A tryptophan on one of the helices of the target, an ESX-1 secretion-associated protein from Rhodococcus, was the most distinctive residue of the binding site. It lay on a largely helical surface, rich in leucine and valine and interrupted by a few polar side chains. The binder was a 67-residue miniprotein built from two helices.

Target sequence: MNLNVDPEALEGFARRTDELSAQCVQAADHVEQWLTLDASDVGVIFQLVLSQVNDMRDVLVENCDSLRRLTEGSAQSLADAASSYREQEAANAARLAAVMARLS

Starting binder sequence: MSEETIRESRELAEQNREAALKALRRLEEIRSDPSIGADPEEIERIQERIRVLYGIFQDKVDAIPSA

This is the structural model for those sequences.
């Protein structure tokens, strides 16, 4: 069952969603850079601070990767749907062309 | 078609919000306690990094294309 879907709109959404997936990789790198502490940064009482920061850093990094996977999968599904609609339109056009050729 | 992706992405944002708020609260307890002796300016810099990074993640969730 076809929806009345514009393949160009699907391709645009797929491209923008794929760009978002790439930005999620950059966001995960940013979290690692900003929240990875070393001993020279924090001094003697570091263990109390490190526990709070590491737990939160781990949640953020994991969720950035989860968002990357979700958006990458959605982009692929949108691209596949666009290709399927274009193939159906091409098949319909070919059937019409064949009918028109018989009438000439 | 992307409705499930949007819902799951919002759940990830809520997880990040809860984790960030917990960390900010515990860091504030450390910053405010003179018996611990943590450098309050360094703790606040870490808290600000957390706020910025949470905001970046929320911006990515908000940027997901919707119908």
């Amino acid at each position: 069952m076809n929806l009345n879907v514009d393949p160009e709109a699907l391709e645009g959404f797929a491209r923008r969603t794929d760009e978002l997936s790439a930005q999620c990789v950059q966001a995960a790198d940013h979290v690692e850079q900003w929240l990875t502490l070393d001993a020279s940064d924090v001094g003697v009482i570091f263990q109390l601070v490190l526990s709070q920061v590491n737990d939160m850093r781990d949640v953020l990094v994991e969720n950035c990767d989860s968002l990357r996977r979700l958006t990458e999968g959605s982009a692929q599904s949108l691209a596949d749907a666009a290709s399927s609609y274009r193939e159906q339109e091409a098949a319909n056009a070919a059937r019409l062309a064949a009918v028109m050729a018989r009438l000439s | 078609m992307s409705e499930e992706t949007i819902r799951e992405s919002r759940e990830l944002a809520e997880q990040n919000r809860e984790a960030a708020l917990k960390a900010l609260r515990r860091l504030e307890e450390i910053r405010s306690d003179p018996s611990i002796g943590a450098d309050p300016e360094e703790i606040e810099r870490i808290q600000e990094r957390i706020r910025v990074l949470y905001g970046i993640f929320q911006d990515k969730v908000d940027a997901i294309p919707s119908a």

Every structure and every change in binding described here was predicted by computer rather than measured.

In the starting complex, the binder's first helix ran along the target from Leu70 past Asn63 and Met56 to Val49, with binder Gln15 and Asn16 both hydrogen-bonded to target Asn63. The second helix returned past the tryptophan, target Trp34, toward target Leu20. Each variant was compared with the parent sequence, meaning the best design up to that point.

Asn16Tyr/Lys60Val was predicted to be very harmful. In the parent, binder Asn16 had rested against target Leu60 and hydrogen-bonded to Asn63, while binder Lys60 had lain along target Leu20 and hydrogen-bonded to Gln23. Tyrosine is much bulkier than asparagine, and valine is short and nonpolar, so both bonds were at risk. The variant could not be placed reliably on the target, and neither mutation could be singled out.

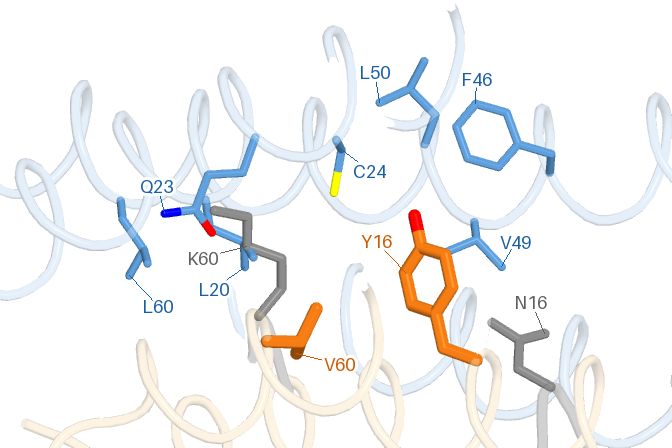
Asn16Tyr/Lys60Val near target Leu20, Gln23 and Leu60, with old side chains in gray, new ones in orange and target residues in blue. In every panel, a dashed line is a polar contact in that particular model; some don't hold up in repeat predictions, and the text doesn't count them.

Gln15Asn/Ile46Met was a far poorer predicted binder. Asparagine retained the amide of binder Gln15 but shortened its reach toward target Asn63, and methionine replaced the branched isoleucine that had touched target Leu37 with a more flexible chain. No dependable complex emerged to show which mattered.

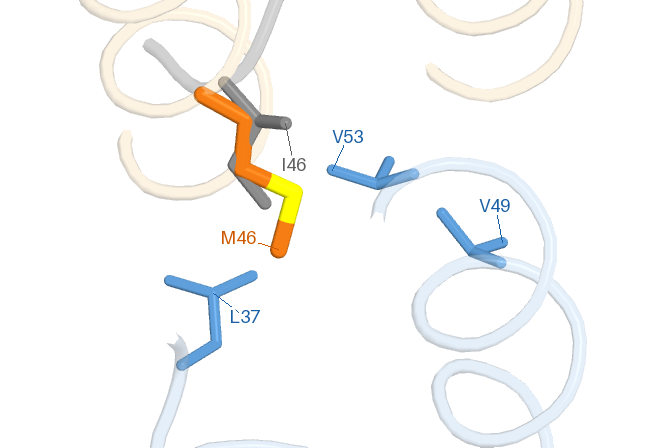
Ile46Met with target Leu37, Val49 and Val53.

Met1Trp/Leu53His was expected to reduce affinity sharply. Binder Met1 had made no consistent contact, whereas binder Leu53 had nestled among target His30, Val31, Trp34 and Leu35. A rigid, polar ring may have fitted poorly there, but the binding mode was unresolved and the added tryptophan could also have contributed.

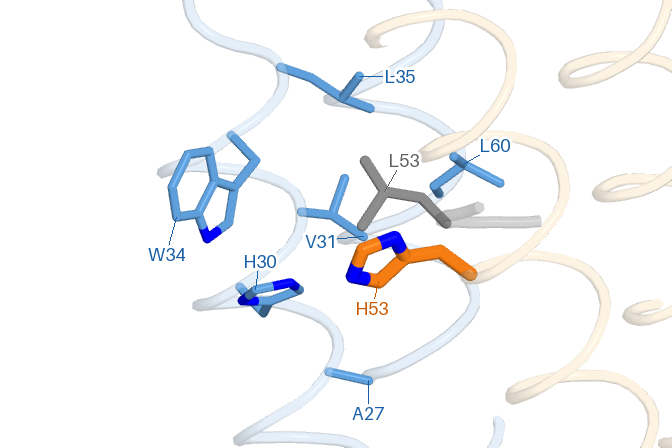
Leu53His among target His30, Val31, Trp34 and Leu35.

Gln15Leu alone was computed to be strongly unfavorable. Leucine is similar in size to glutamine but cannot form its side-chain hydrogen bond to target Asn63. Although the variant's position on the target was uncertain, the result suggested that this polar partner helped to hold the first helix in register.

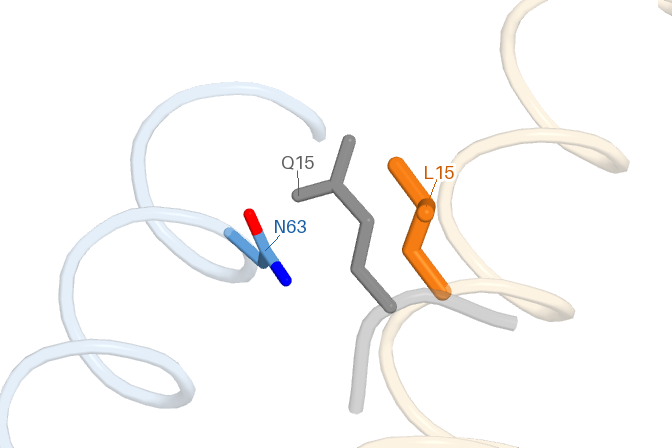
Gln15Leu beside target Asn63.

Leu12Ala/Ile36Leu was predicted to bind more weakly. Binder Leu12 had covered target Asn63, Ser66 and Leu67, a span too wide for alanine, and the binder's loop residue Ile36 had leaned on target Ile45 and Leu48. Either change might have loosened the fit, but no trustworthy arrangement was obtained.

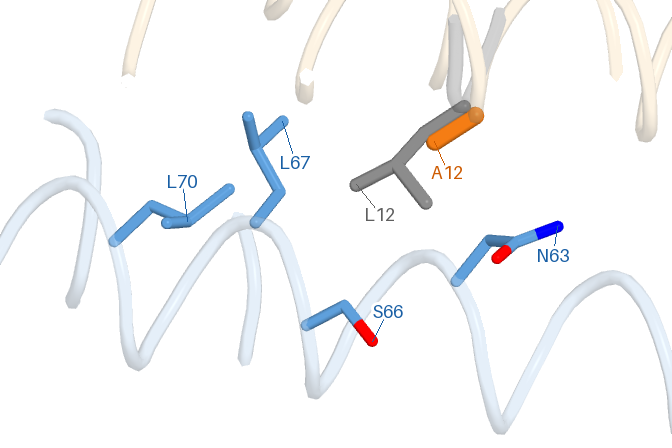
Leu12Ala facing target Asn63, Ser66, Leu67 and Leu70.

Thr5Val/Ala23Pro was expected to enhance affinity, and it became the parent sequence. Binder Ala23 had touched only target Met56, whereas the proline reached Gln52 as well, and binder Ala19 and Ala20 also settled against Met56. Val5 merely grazed target Leu70, on which the threonine had rested. Proline often strains a helix, but closer packing around the methionine may have outweighed that cost, although the two mutations were not tested apart.

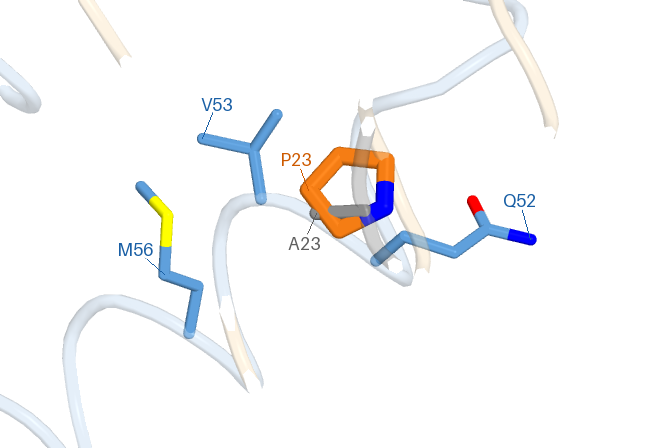
Ala23Pro against target Gln52, Val53 and Met56.

Pro23Lys/Arg26His was predicted to be harmless but offered no gain, so it was not retained. The lysine kept the contact with target Met56 and added a salt bridge to Asp55, and both new side chains hydrogen-bonded to target Gln52, the histidine giving up the arginine's contact with Val49. Elsewhere, binder Gln15 lost its bond to target Asn63, and binder Ala19 left Met56. The gains and losses may have cancelled.

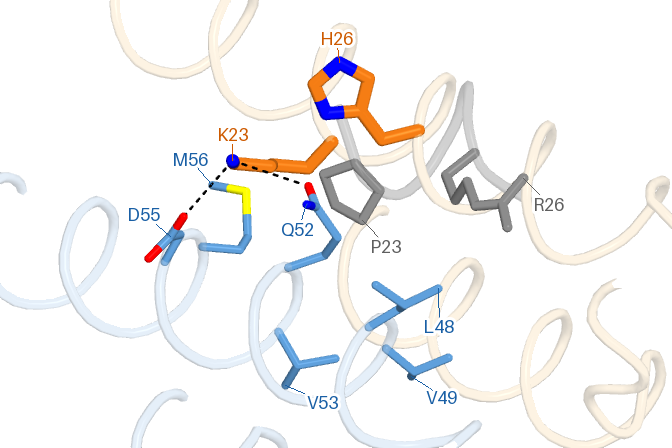
Pro23Lys/Arg26His near target Val49, Gln52, Asp55 and Met56.

With Asn16Ile/Ala38Trp, the binder was predicted to bind much more weakly. Isoleucine could not reproduce the hydrogen bond from binder Asn16 to target Asn63, and tryptophan put a large ring where a methyl group had met target Ile45. The complex was too uncertain to interpret, but this echoed the earlier replacement of Asn16, which had also been paired with another mutation.

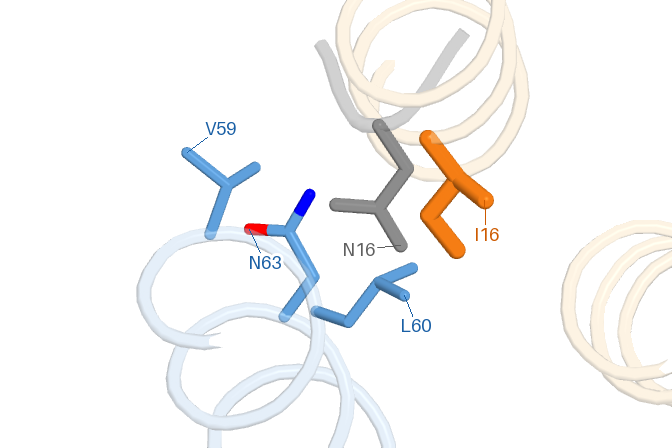
Asn16Ile near target Val59, Leu60 and Asn63.

Leu12Ala/Arg26Met was computed to be unfavorable. The alanine still touched target Asn63 but no longer reached Ser66 or Leu67, while the methionine lay on target Val49 as the arginine had. Binder Pro23 also slipped off target Met56. Reduced coverage by residue 12 was a plausible contributor, though the loss of the arginine's charge could not be excluded.

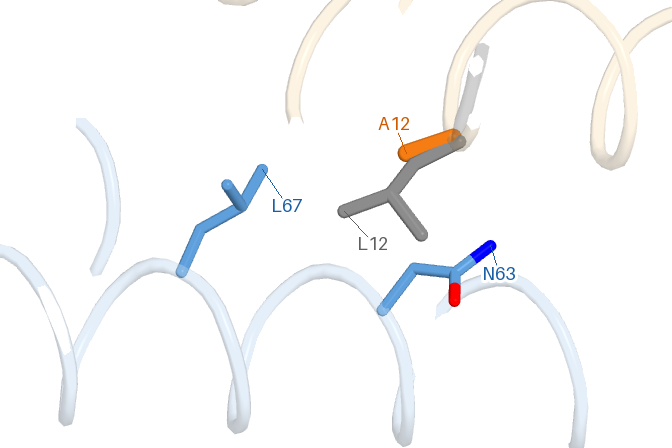
Leu12Ala with target Asn63 and Leu67, the old binder superimposed on the new pose.

Arg49Ala was a poorer predicted binder. In the current parent, binder Arg49 both lay against target Trp34 and formed a salt bridge with Asp41. Alanine preserved contact with the tryptophan but not the salt bridge, which suggested that the positive charge was the useful feature.

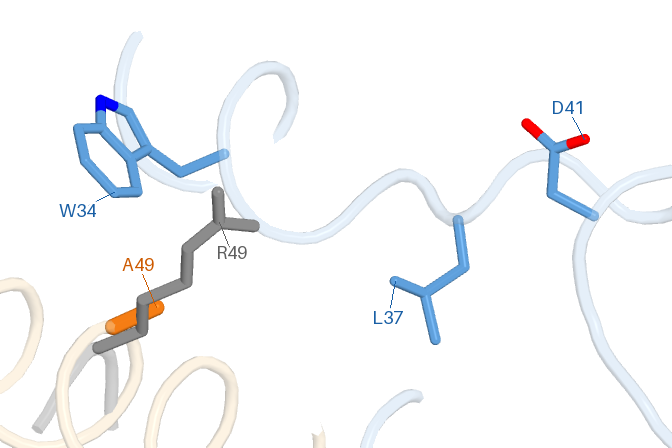
Arg49Ala near target Trp34, Leu37 and Asp41.

Met1Ile/Lys60Pro was predicted to be harmful. Binder Met1, which in this parent touched target Thr17 and Ser74, gave way to an isoleucine that only brushed Leu78. The proline met target Cys24 but abandoned the lysine's contacts with Leu20 and Gln23, and nearby binder Phe57 lost target Asn63 and Leu67. Proline may have disturbed this stretch of the second helix, although its effect was not isolated.

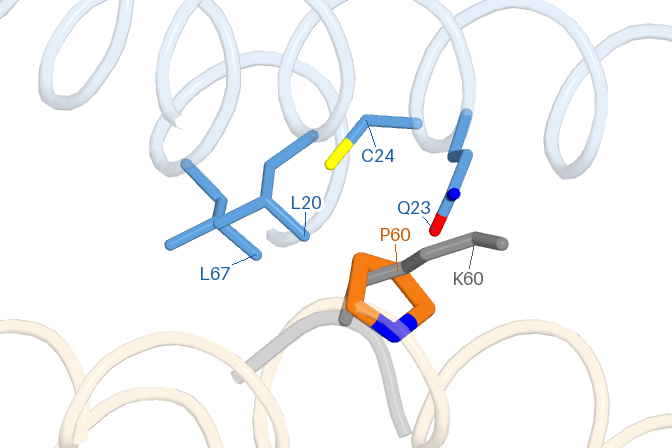
Lys60Pro among target Leu20, Gln23, Cys24 and Leu67.

Leu12Gln/Arg49Leu was expected to reduce affinity. The glutamine hydrogen-bonded to the backbone of target Asn63 but relinquished Ser66 and Leu67. Leucine at binder position 49, like alanine before it, stayed on target Trp34 without the salt bridge to Asp41, so extra hydrophobic bulk seemed no substitute for charge.

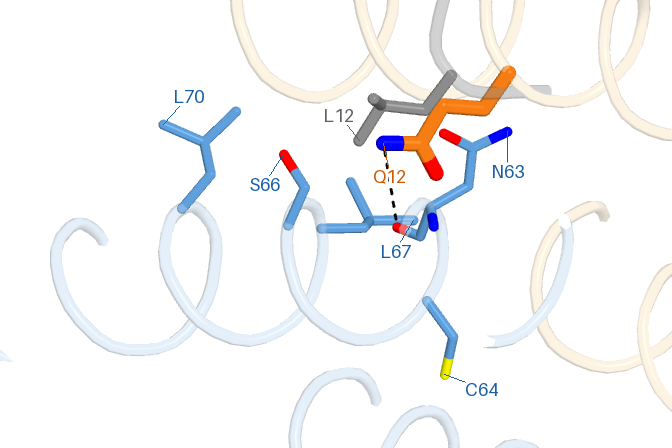
Leu12Gln beside target Asn63, Ser66 and Leu67.

Ile46Ala/Ile64Ser was computed to be highly unfavorable. Binder Ile46, by now resting on target Ile45 and Phe46, kept only the phenylalanine when shortened, and Ser64 scarcely reached target Leu20, which the isoleucine had covered. Binder Phe57 again lost target Asn63 and Leu67. Removing nonpolar bulk near both ends of the second helix probably left it poorly seated.

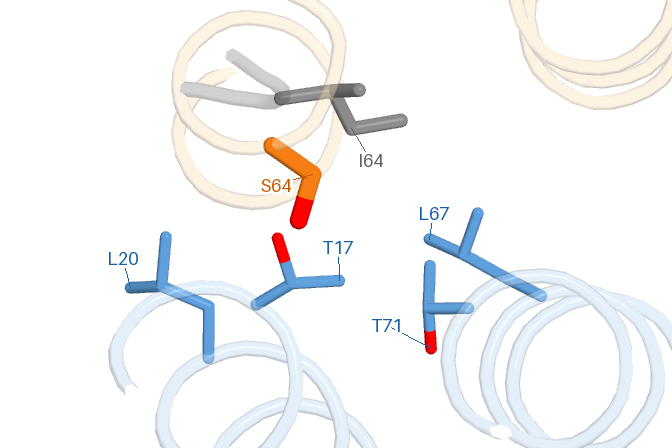
Ile64Ser near target Thr17, Leu20, Leu67 and Thr71.

Gln15Leu/Ala63His was a much poorer predicted binder. The leucine lost the hydrogen bond to target Asn63 and made only glancing contact with it and Val59. Histidine at binder position 63 remained as marginal to target Leu20 as the alanine had been. Since Gln15Leu had been strongly unfavorable alone in the earlier parent, it was the likelier cause.

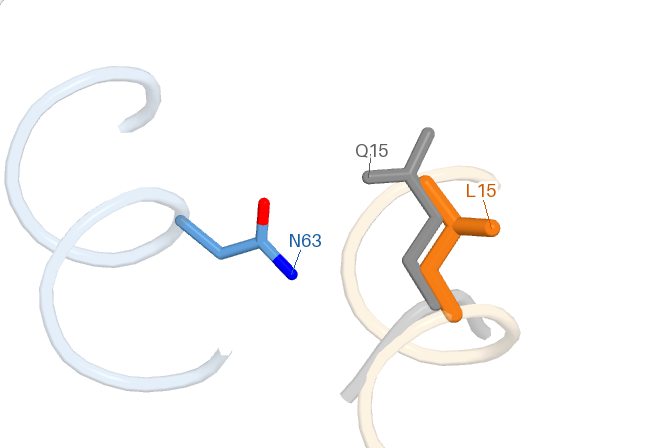
Gln15Leu opposite target Asn63.

Leu12Gly/Leu53Gly left predicted affinity essentially unchanged, and the parent was kept. Binder Gly12 gave up the leucine's packing but formed a backbone hydrogen bond to target Asn63. Gly53 only skimmed target Val31 and Trp34, against which the leucine had pressed, and binder Arg49 gained a hydrogen bond to the Trp34 backbone. The contacts did not fully explain this tolerance: either neither leucine was essential, or one mutation offset the other.

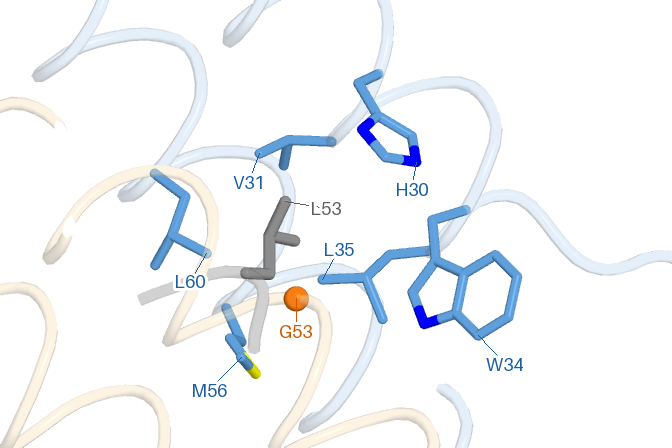
Leu53Gly near target Val31, Trp34, Leu35 and Met56.

Ser9Ala/Lys60Ile was predicted to be helpful and was adopted as the parent sequence. Binder residue 9 stayed on the fringe of target Leu67 and Leu70. Ile60 lost the lysine's hydrogen bond to target Gln23 but kept contact with it and Leu20, while adding Cys24 and Leu67. Isoleucine apparently filled this mostly nonpolar patch, perhaps better than the smaller valine or proline could. Alanine's preference for helices may also have helped, so the credit remained shared.

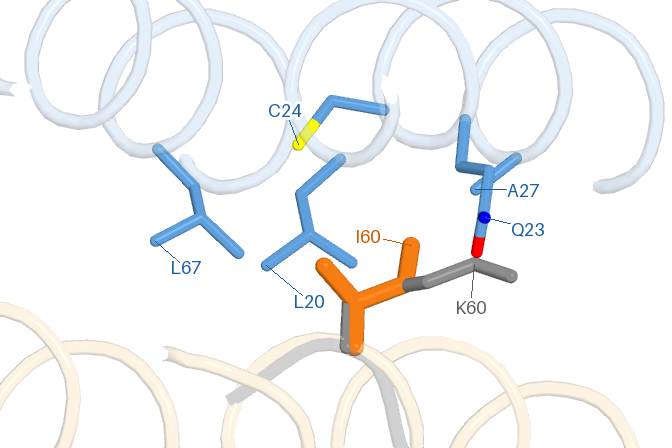
Lys60Ile among target Leu20, Gln23, Cys24 and Leu67.

Leu53Ser was predicted to bind more tightly, and it too was carried forward. Binder Leu53 had contacted target Val31, Trp34 and Leu35, whereas serine touched only Leu35; binder Met1 meanwhile gained target Leu78. These contacts did not account for the improvement. One possibility, compatible with the histidine and glycine variants, was that the position was crowded and a small residue let the helix settle.

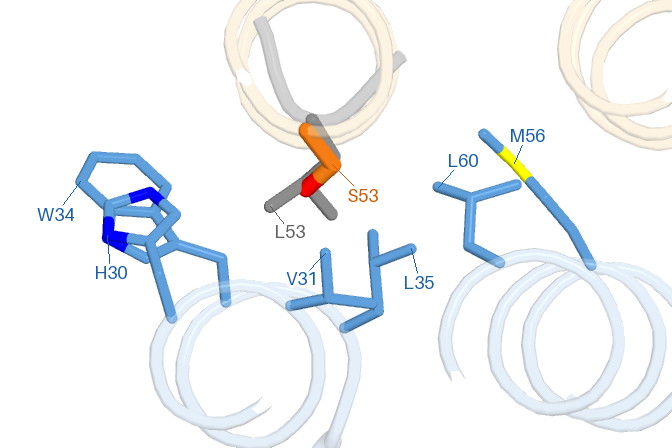
Leu53Ser near target Val31, Trp34 and Leu35.

This variant was the best design overall, combining Thr5Val/Ser9Ala/Ala23Pro/Leu53Ser/Lys60Ile. It had a confidently modelled interface and was a far better predicted binder than the starting sequence.

Final binder sequence: MSEEVIREARELAEQNREAALKPLRRLEEIRSDPSIGADPEEIERIQERIRVSYGIFQDIVDAIPSA

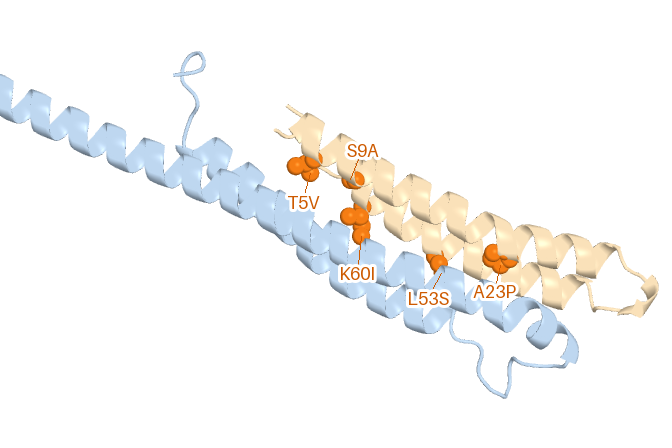
The whole final complex, with the target in pale blue, the binder in pale orange and side chains that differ from the start as orange spheres.

Taken together, the predictions favored a nonpolar interface with a few well-placed polar partners. Target Asn63 was best served by binder Gln15 and Asn16, with the stronger evidence for the glutamine, although one variant lost its hydrogen bond at no net cost. Near target Trp34 and Asp41, binder position 49 favored arginine over uncharged side chains. Around target Met56, the favored design used compact residues: Ala19, Ala20 and Pro23. The patch formed by target Leu20, Cys24 and Leu67 suited hydrophobic side chains, supplied by binder Phe57, Ile60 and Ile64, and binder Ile46 provided similar cover for target Phe46. Leucine remained a reasonable choice at binder position 12, though it was not shown to be indispensable, while position 53 did best with a small serine.

The predictions argued most directly against leucine at binder position 15 and against removing the charge at 49. On the evidence of paired mutations only, they also disfavored replacing Asn16, shortening Gln15, trimming Ile46 and Ile64, and placing histidine at 53 or valine or proline at 60.